# Substitutions in a minibinder against the ICU11 dioxygenase domain

The surface this binder covered was made mostly of β-strands, with a hydrophobic middle of leucine, valine and isoleucine side chains and polar or charged groups around it. It belongs to the Fe2OG dioxygenase domain of ICU11, a 2-oxoglutarate and iron-dependent oxygenase domain-containing protein from Arabidopsis thaliana. All structures and binding effects described here came from computational prediction, and none was measured at the bench.

Target sequence: SLDSHHGYIVEYGKDRDVDLGFHVDDSEVSLNVCLGKQFSGGELYFRGVRCDKHVNSDSTEKEVYDYSHVPGHAILHRGRHRHGARATTSGHRANLILWCRS

Starting binder, 93 residues: MSKKFDIEVLFKEIDNFREKLKKKHDPEFVDVLGSAMKSFLEELKKLPDKDIKKMGELFLEVLITVLKERGIDVDDPDFKAFAAAFKLEFIKQ

Folding the sequences together gives this model.
């Protein structure tokens, strides 16, 4: 069904979040929008498109893409674009996350 | 036949909304929100048409949640005008 989709706001902070290991989103397409405000860390580490069973497979140098959140900026990616996330190391941020499933 | 939204119309509506809300609320937050809305629309243009309407509708729902969380009245005429224009661009038929 094309009706499955999900949106929410996630708050991150120095004492709230942990590093996330490699995973894929349960979506075809994900959108992540940084609403700020003052923070360090929280980088996303994308390492190529993978199915769930191969999420921890080796990567090549050409698959390395790191993304740093900027207030007021959005990133759109495939759900299967595996990534990890570093913890927020100082401050606090809120991100709007949208998942769209077909 | 593909279905599109008119990004220039929505950018104008976002600028209207931003200008009016900055007079009533924290201008730094309102500016970040306006930039986020425009960045979202730029990313939305990259999607297949089948996903565009659903992502737009979902975005409006979550935008309402963000506004409420930050103490912005969603019954404010300025927001209602923006929401109406936004919905018109994403008419279901």
């Amino acid at each position: 069904s094309l009706d499955s989709h999900h949106g929410y706001i996630v708050e991150y902070g120095k004492d709230r979040d942990v590093d996330l290991g490699f995973h894929v989103d349960d979506s075809e397409v994900s959108l992540n929008v940084c609403l700020g405000k003052q923070f360090s860390g929280g980088e996303l580490y994308f390492r190529g498109v993978r199915c769930d069973k191969h999420v921890n497979s080796d990567s090549t140098e050409k698959e390395v893409y790191d993304y740093s959140h900027v207030p007021g900026h959005a990133i759109l990616h495939r759900g299967r674009h595996r990534h990890g996330a570093r913890a927020t190391t100082s401050g606090h941020r809120a991100n709007l996350i949208l998942w769209c499933r077909s | 036949m593909s279905k599109k939204f008119d990004i220039e119309v929505l950018f104008k509506e976002i600028d209207n909304f931003r200008e009016k809300l900055k007079k009533k609320h924290d201008p730094e937050f309102v500016d970040v929100l306006g930039s986020a809305m425009k960045s979202f629309l730029e990313e939305l243009k990259k999607l297949p048409d089948k996903d565009i309407k659903k992502m737009g509708e979902l975005f409006l729902e979550v935008l309402i949640t963000v506004l409420k969380e930050r103490g912005i009245d969603v019954d404010d005429p300025d927001f209602k005008a923006f929401a109406a224009a936004f919905k018109l661009e994403f008419i279901k038929q």

The binder met the target mainly through two helices. Helix 2 ran along target P71 to L76 and reached L31 and L35, while helix 3 lay across target H5 to I9 and L96 to C100. Each design below was made from the incumbent, meaning the best design up to that point, and compared with it.

## E43L

With E43L, in binder helix 2, predicted affinity fell. The glutamate had rested against target L31, A74 and L76 and hydrogen-bonded to the L76 backbone. Leucine kept A74 and L76 and added I75, but gave up L31 and the hydrogen bond, while binder F40 lost target L98. Despite its hydrophobic neighbours, this position may have preferred an unbranched stem with a polar tip.

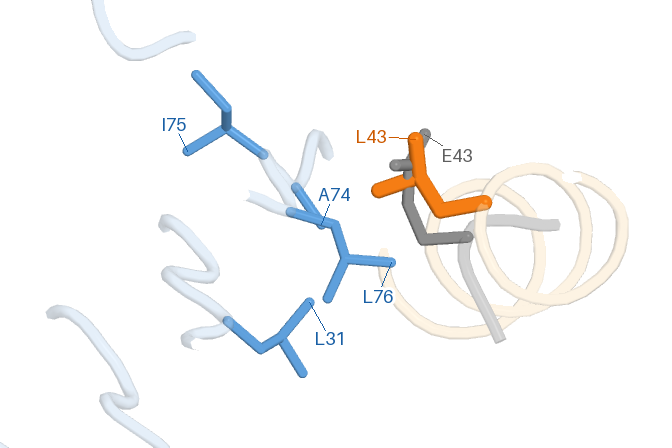
E43L with the old side chain in gray, the new one in orange, and target L31, A74, I75 and L76 in blue. Throughout, dashed lines are the polar contacts of just the one model drawn; the text goes by what most predictions agree on, which may be fewer bonds.

## E43W

Predicted affinity fell sharply with E43W. The binder could no longer be placed reliably on the target, so there were no new contacts to examine. The rigid indole was probably too large for the space glutamate had occupied beside target L31, A74 and L76.

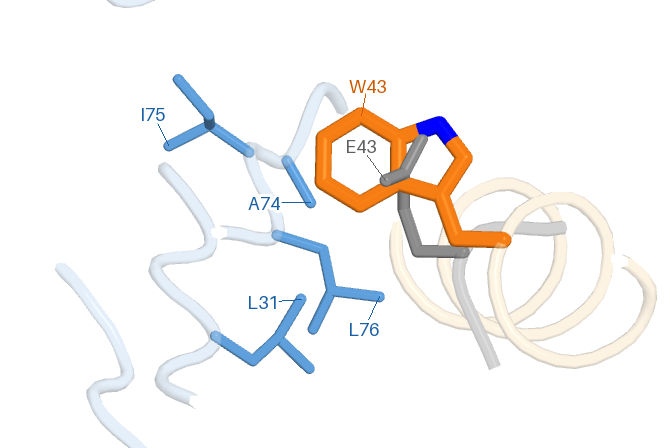
E43W with target L31, A74, I75 and L76.

## L58I

L58I, in helix 3, left predicted affinity about the same. Leucine had touched target H5 and H6, whereas isoleucine touched H5 and L98. Binder F40, E43 and F59 lost their respective contacts with target L98, L31 and L96, at no evident net cost. The starting design remained the incumbent.

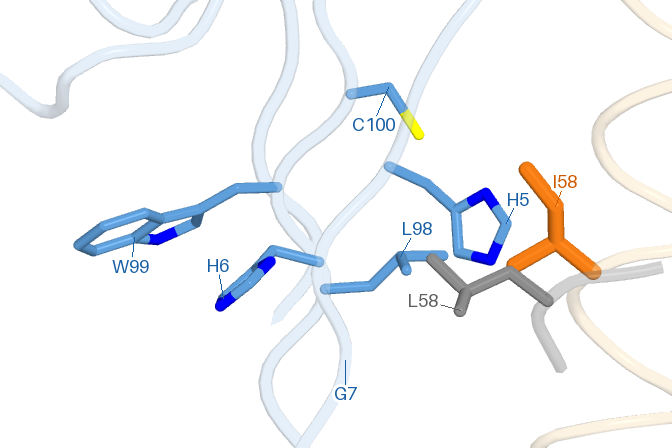
L58I among target H5, H6, G7, L98, W99 and C100.

## A36S and S39Y

When A36S and S39Y were combined in helix 2, predicted affinity fell steeply, and no dependable binding mode emerged. Binder A36 had sat against target G72 with a hydrogen bond between their backbones. Binder S39 had touched target H73 and hydrogen-bonded to the A74 backbone. Such a close approach likely left little room for tyrosine, although the two substitutions were not tested separately.

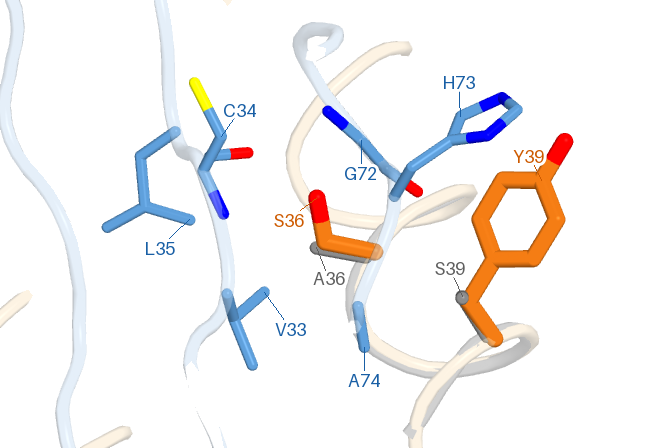
A36S and S39Y laid onto the earlier design's pose, with target V33, C34, L35, G72, H73 and A74.

## D51F

Predicted affinity rose with D51F, near the beginning of helix 3. Aspartate had contacted only target C100, while phenylalanine reached target E28, V29 and S102. Binder K50 also gained target S102, and binder K54 gained target C100. The ring plausibly helped by covering more surface, and removing a negative charge near target E28 may have contributed. This design became the incumbent.

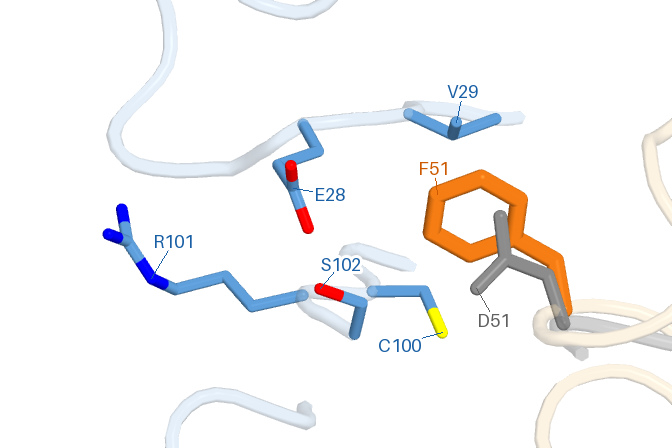
D51F beside target E28, V29, C100, R101 and S102.

## V62L

Adding V62L in helix 3 made predicted affinity rise. Valine had lain over target G7, Y8, I9 and L96 in the incumbent. Leucine retained them all and extended to L98, and binder T65 came into contact with target I9. Because glycine leaves a low spot on a strand, the longer side chain may have filled the space above target G7 better. V62L was carried forward with D51F.

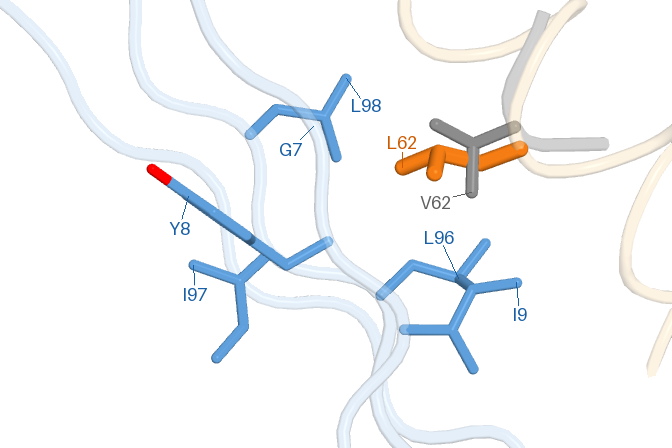
V62L with target G7, Y8, I9, L96, I97 and L98.

## E43Q

E43Q made no appreciable difference to predicted affinity and was not kept. Glutamine touched target L31, A74 and L76, just as glutamate did in this incumbent, where the earlier hydrogen bond to L76 was no longer seen. The two side chains have nearly the same shape and both are polar, which suggested that the negative charge itself was dispensable.

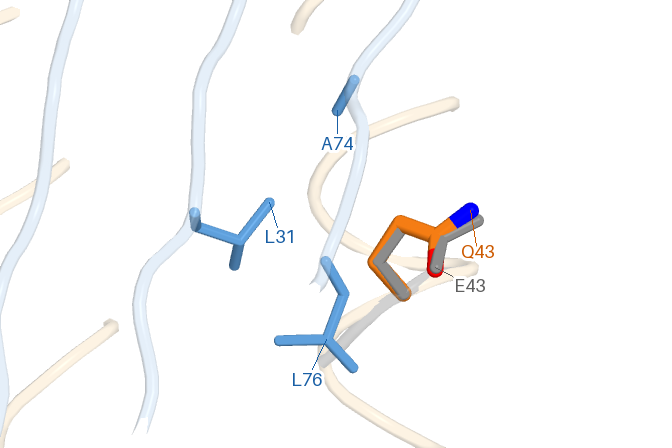
E43Q next to target L31, A74 and L76.

## L58Q

Predicted affinity held steady with L58Q. The incumbent's leucine had leaned on target H5, H6 and L98. Glutamine stayed against H5 and hydrogen-bonded to the H6 backbone, but lost L98. The polar interaction may have roughly offset the lost hydrophobic contact, and leucine was retained.

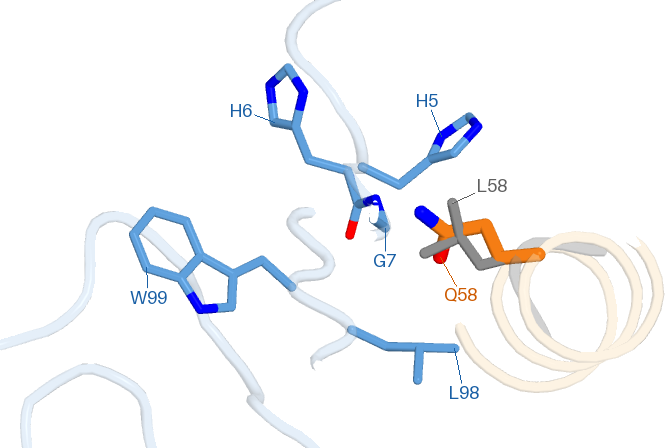
L58Q with target H5, H6, G7, L98 and W99.

## S39M

S39M brought a large fall in predicted affinity. Methionine still touched target H73, but it had no hydroxyl to replace serine's hydrogen bond to the A74 backbone. Binder E43 also lost target A74, and binder K54 lost target C100. The missing bond and the added bulk could both have unsettled helix 2.

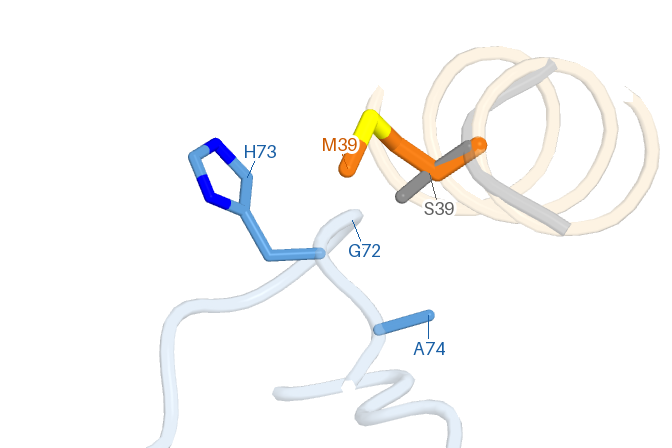
S39M alongside target G72, H73 and A74.

## L58Q and T65I

Pairing L58Q with T65I in helix 3 left predicted affinity essentially unchanged. This time glutamine lay against target H5, H6, G7 and L98 without the backbone hydrogen bond. Isoleucine at binder position 65 touched target I9 as threonine had, so its extra hydrophobicity found no new partner. Neither substitution was carried forward.

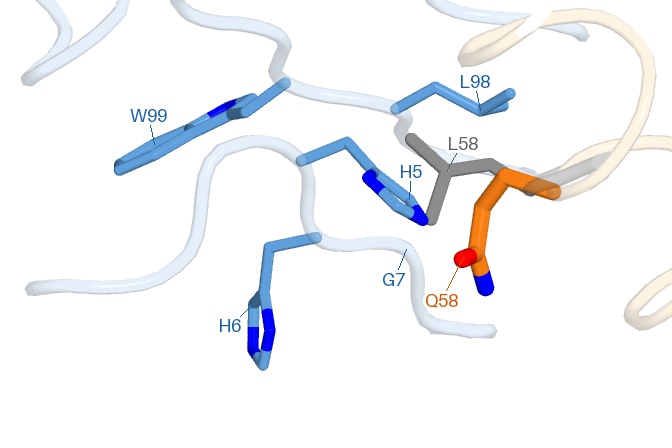
L58Q from the paired design, with target H5, H6, G7, L98 and W99.

## L33F

Predicted affinity fell when L33F was introduced in helix 2. Leucine had only grazed target L35, and phenylalanine made no consistent contact with the target. Elsewhere, binder M55 lost target V29 and binder L62 lost target I9. The effect may have been indirect, with the larger ring altering how the binder's helices fitted together.

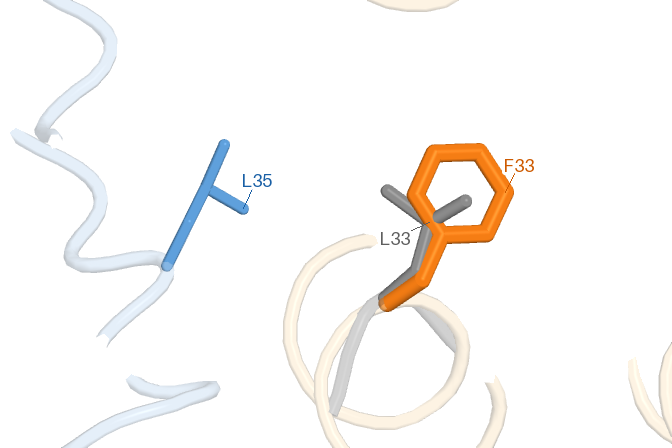
L33F and target L35.

## E43P and K46I

The helix 2 pair E43P and K46I made predicted affinity fall. Proline kept target L76 but lost L31 and A74, and isoleucine did not maintain lysine's marginal contact with L76. Binder S39 switched its hydrogen bond from the backbone of target A74 to that of G72, which binder S35 now bonded to as well. Proline lacks the amide hydrogen a helix normally uses, so distortion was plausible, but its effect could not be separated from that of K46I.

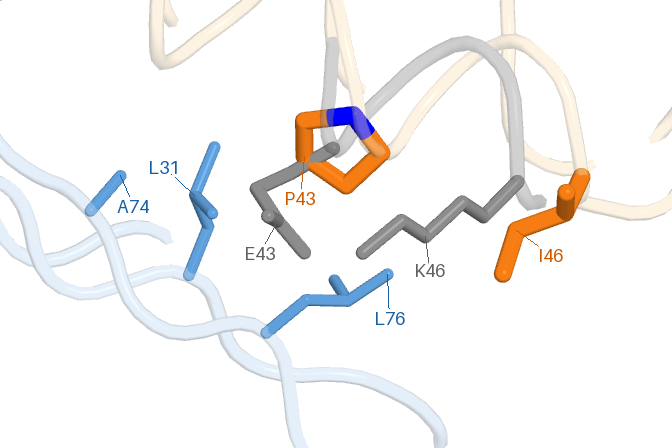
E43P and K46I with target L31, A74 and L76.

## S39I

With S39I, predicted affinity fell a long way, and the binder had no trustworthy placement on the target. Isoleucine branches close to the backbone and its side chain cannot form hydrogen bonds. It probably suited the spot against target H73 and A74 poorly for the same reasons as methionine: more bulk and no hydroxyl.

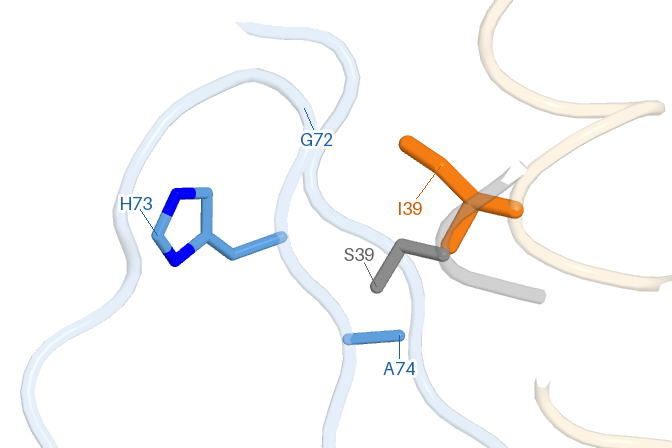
S39I with target G72, H73 and A74.

## S39W and E43F

Predicted affinity fell heavily for the combination of S39W and E43F. No convincing complex was modelled. The substitutions removed the hydroxyl that had bonded to target A74 and put two large rings one turn apart on the binding face of helix 2. Either could have been responsible, given the earlier single substitutions at these positions.

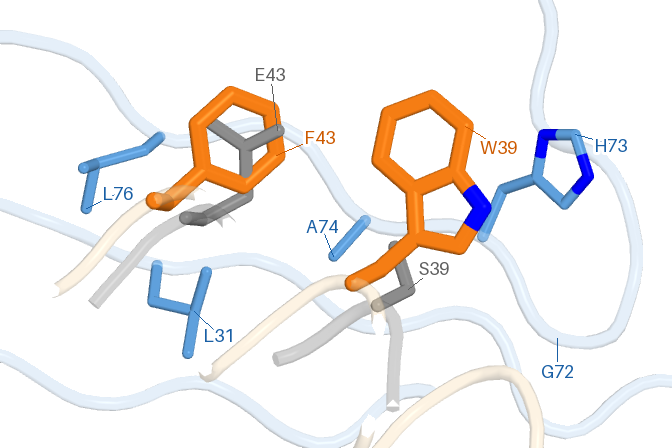
S39W and E43F with target L31, G72, H73, A74 and L76.

## V32I and F90V

V32I in helix 2 and F90V in helix 4 together produced a rise in predicted affinity. Binder V32 had contacted target L35 and P71, and isoleucine, one carbon larger, also reached K37. Binder position 90 had no lasting target contact before or after. The added reach was the more visible explanation, but an effect of F90V within the binder could not be excluded. Both joined D51F and V62L in the new incumbent.

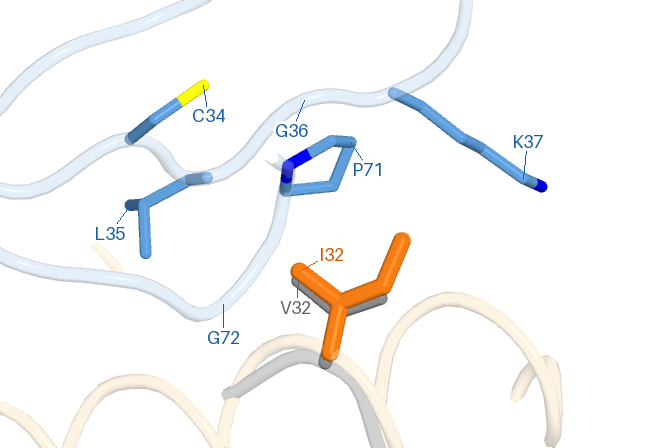
V32I among target C34, L35, G36, K37, P71 and G72.

## K3E

Predicted affinity stayed level with K3E, in the loop at the binder's N-terminus. Neither lysine nor glutamate engaged the target, so the charge reversal was presumably too remote to matter. It was not kept.

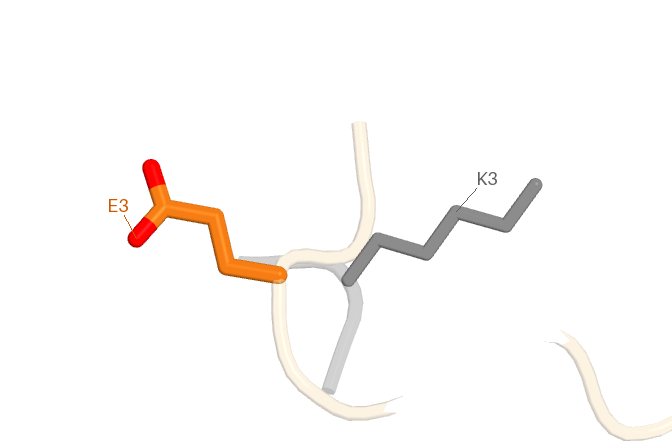
K3E, with no target residue near enough to be drawn.

## E43I and M55V

Combining E43I in helix 2 with M55V in helix 3 caused predicted affinity to fall. Isoleucine preserved the contacts with target L31, A74 and L76 and added I75. Methionine, however, had spanned target V29, S30, L31, L98 and C100, and valine reached only C100.

Binder F40, L47 and K54 also lost target L98, V29 and C100, respectively, and a new salt bridge from binder K50 to target E28 did not make up the difference. The shorter side chain at position 55 likely left a gap, though losing the polar tip at position 43 may also have mattered.

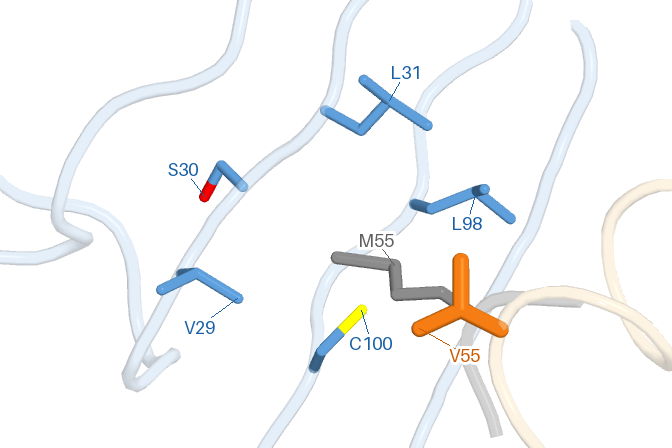
M55V with target V29, S30, L31, L98 and C100.

## S35N and V66I

S35N in helix 2 and V66I in helix 3 left predicted affinity about where it was. Asparagine touched target G72 as serine had, and isoleucine touched target I9 and L35 as valine had. Both sites appeared to accept a slightly larger side chain without gaining a partner, and the incumbent stood.

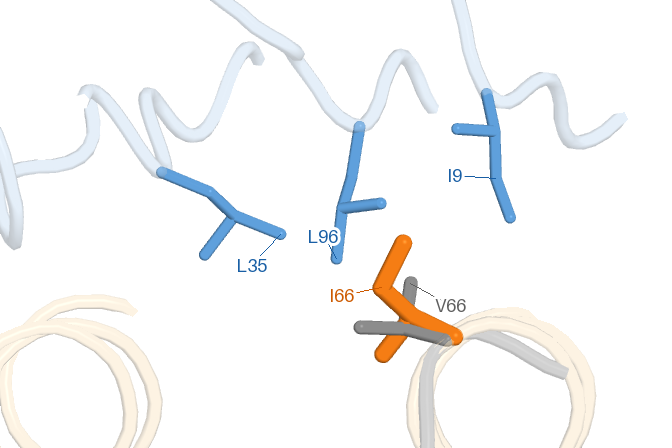
V66I near target I9, L35 and L96.

## A36F and V66W

Predicted affinity fell markedly with A36F and V66W. Phenylalanine reached target V33, L35 and L96, but alanine's contact and backbone hydrogen bond with target G72 disappeared. Tryptophan touched the same target I9 and L35 as valine. Binder E43, M55 and L62 lost target A74, S30 and L98, respectively. One or both rings may have wedged the helices away from the strands, at a cost well beyond the value of the new hydrophobic contacts.

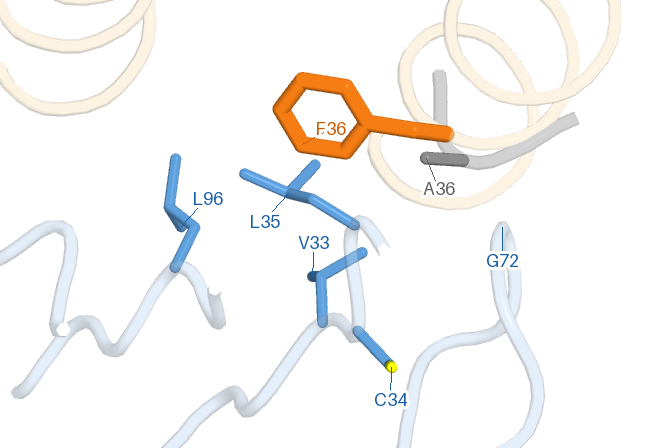
A36F with target V33, C34, L35, G72 and L96.

## V32I, D51F, V62L and F90V together

The best design overall carried V32I, D51F, V62L and F90V. Its predicted affinity was far above that of the starting binder, and its interface was modelled with confidence.

Final sequence: MSKKFDIEVLFKEIDNFREKLKKKHDPEFVDILGSAMKSFLEELKKLPDKFIKKMGELFLELLITVLKERGIDVDDPDFKAFAAAFKLEVIKQ

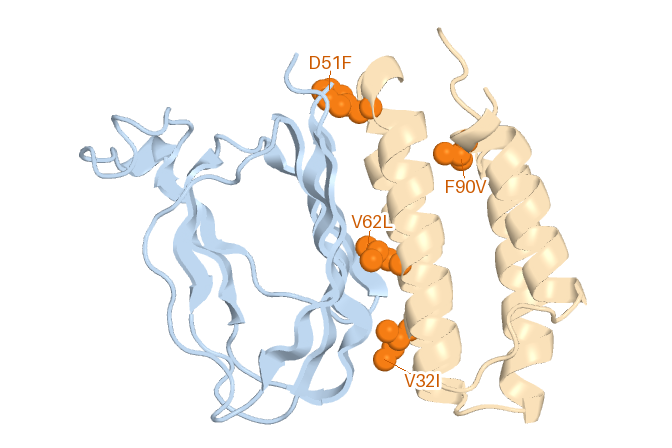
The whole final complex, with the target in pale blue, the binder in pale orange and the side chains that differ from the start as orange spheres.

## What this target wanted from a binder

Along target G72 to A74, the predictions favored small side chains that let helix 2 approach the backbone: alanine at binder position 36 and a hydrogen-bonding serine at 39. Every design that replaced either fared far worse, although only position 39 was changed alone. At binder position 43, glutamate and glutamine served about equally well, and every design with a hydrophobic replacement ranked lower.

Over the hydrophobic strands and their edge, the predictions favored nonpolar side chains with enough reach. The clearest cases were binder F51 near target V29 and S102, and binder L62 over target G7, L96 and L98. Binder M55 and I32 fitted the same pattern, on the weaker evidence of paired substitutions. Binder F40, L47 and F59 supplied further hydrophobic contact, and binder D26 and E28 formed salt bridges with target K37, but none of these was varied. Binder positions 35, 58, 65 and 66 tolerated modest changes.

The predictions argued against bulk at binder positions 36 and 39, large rings or leucine at 43, and phenylalanine at 33. Less directly, they also argued against proline within helix 2 and a short side chain at 55.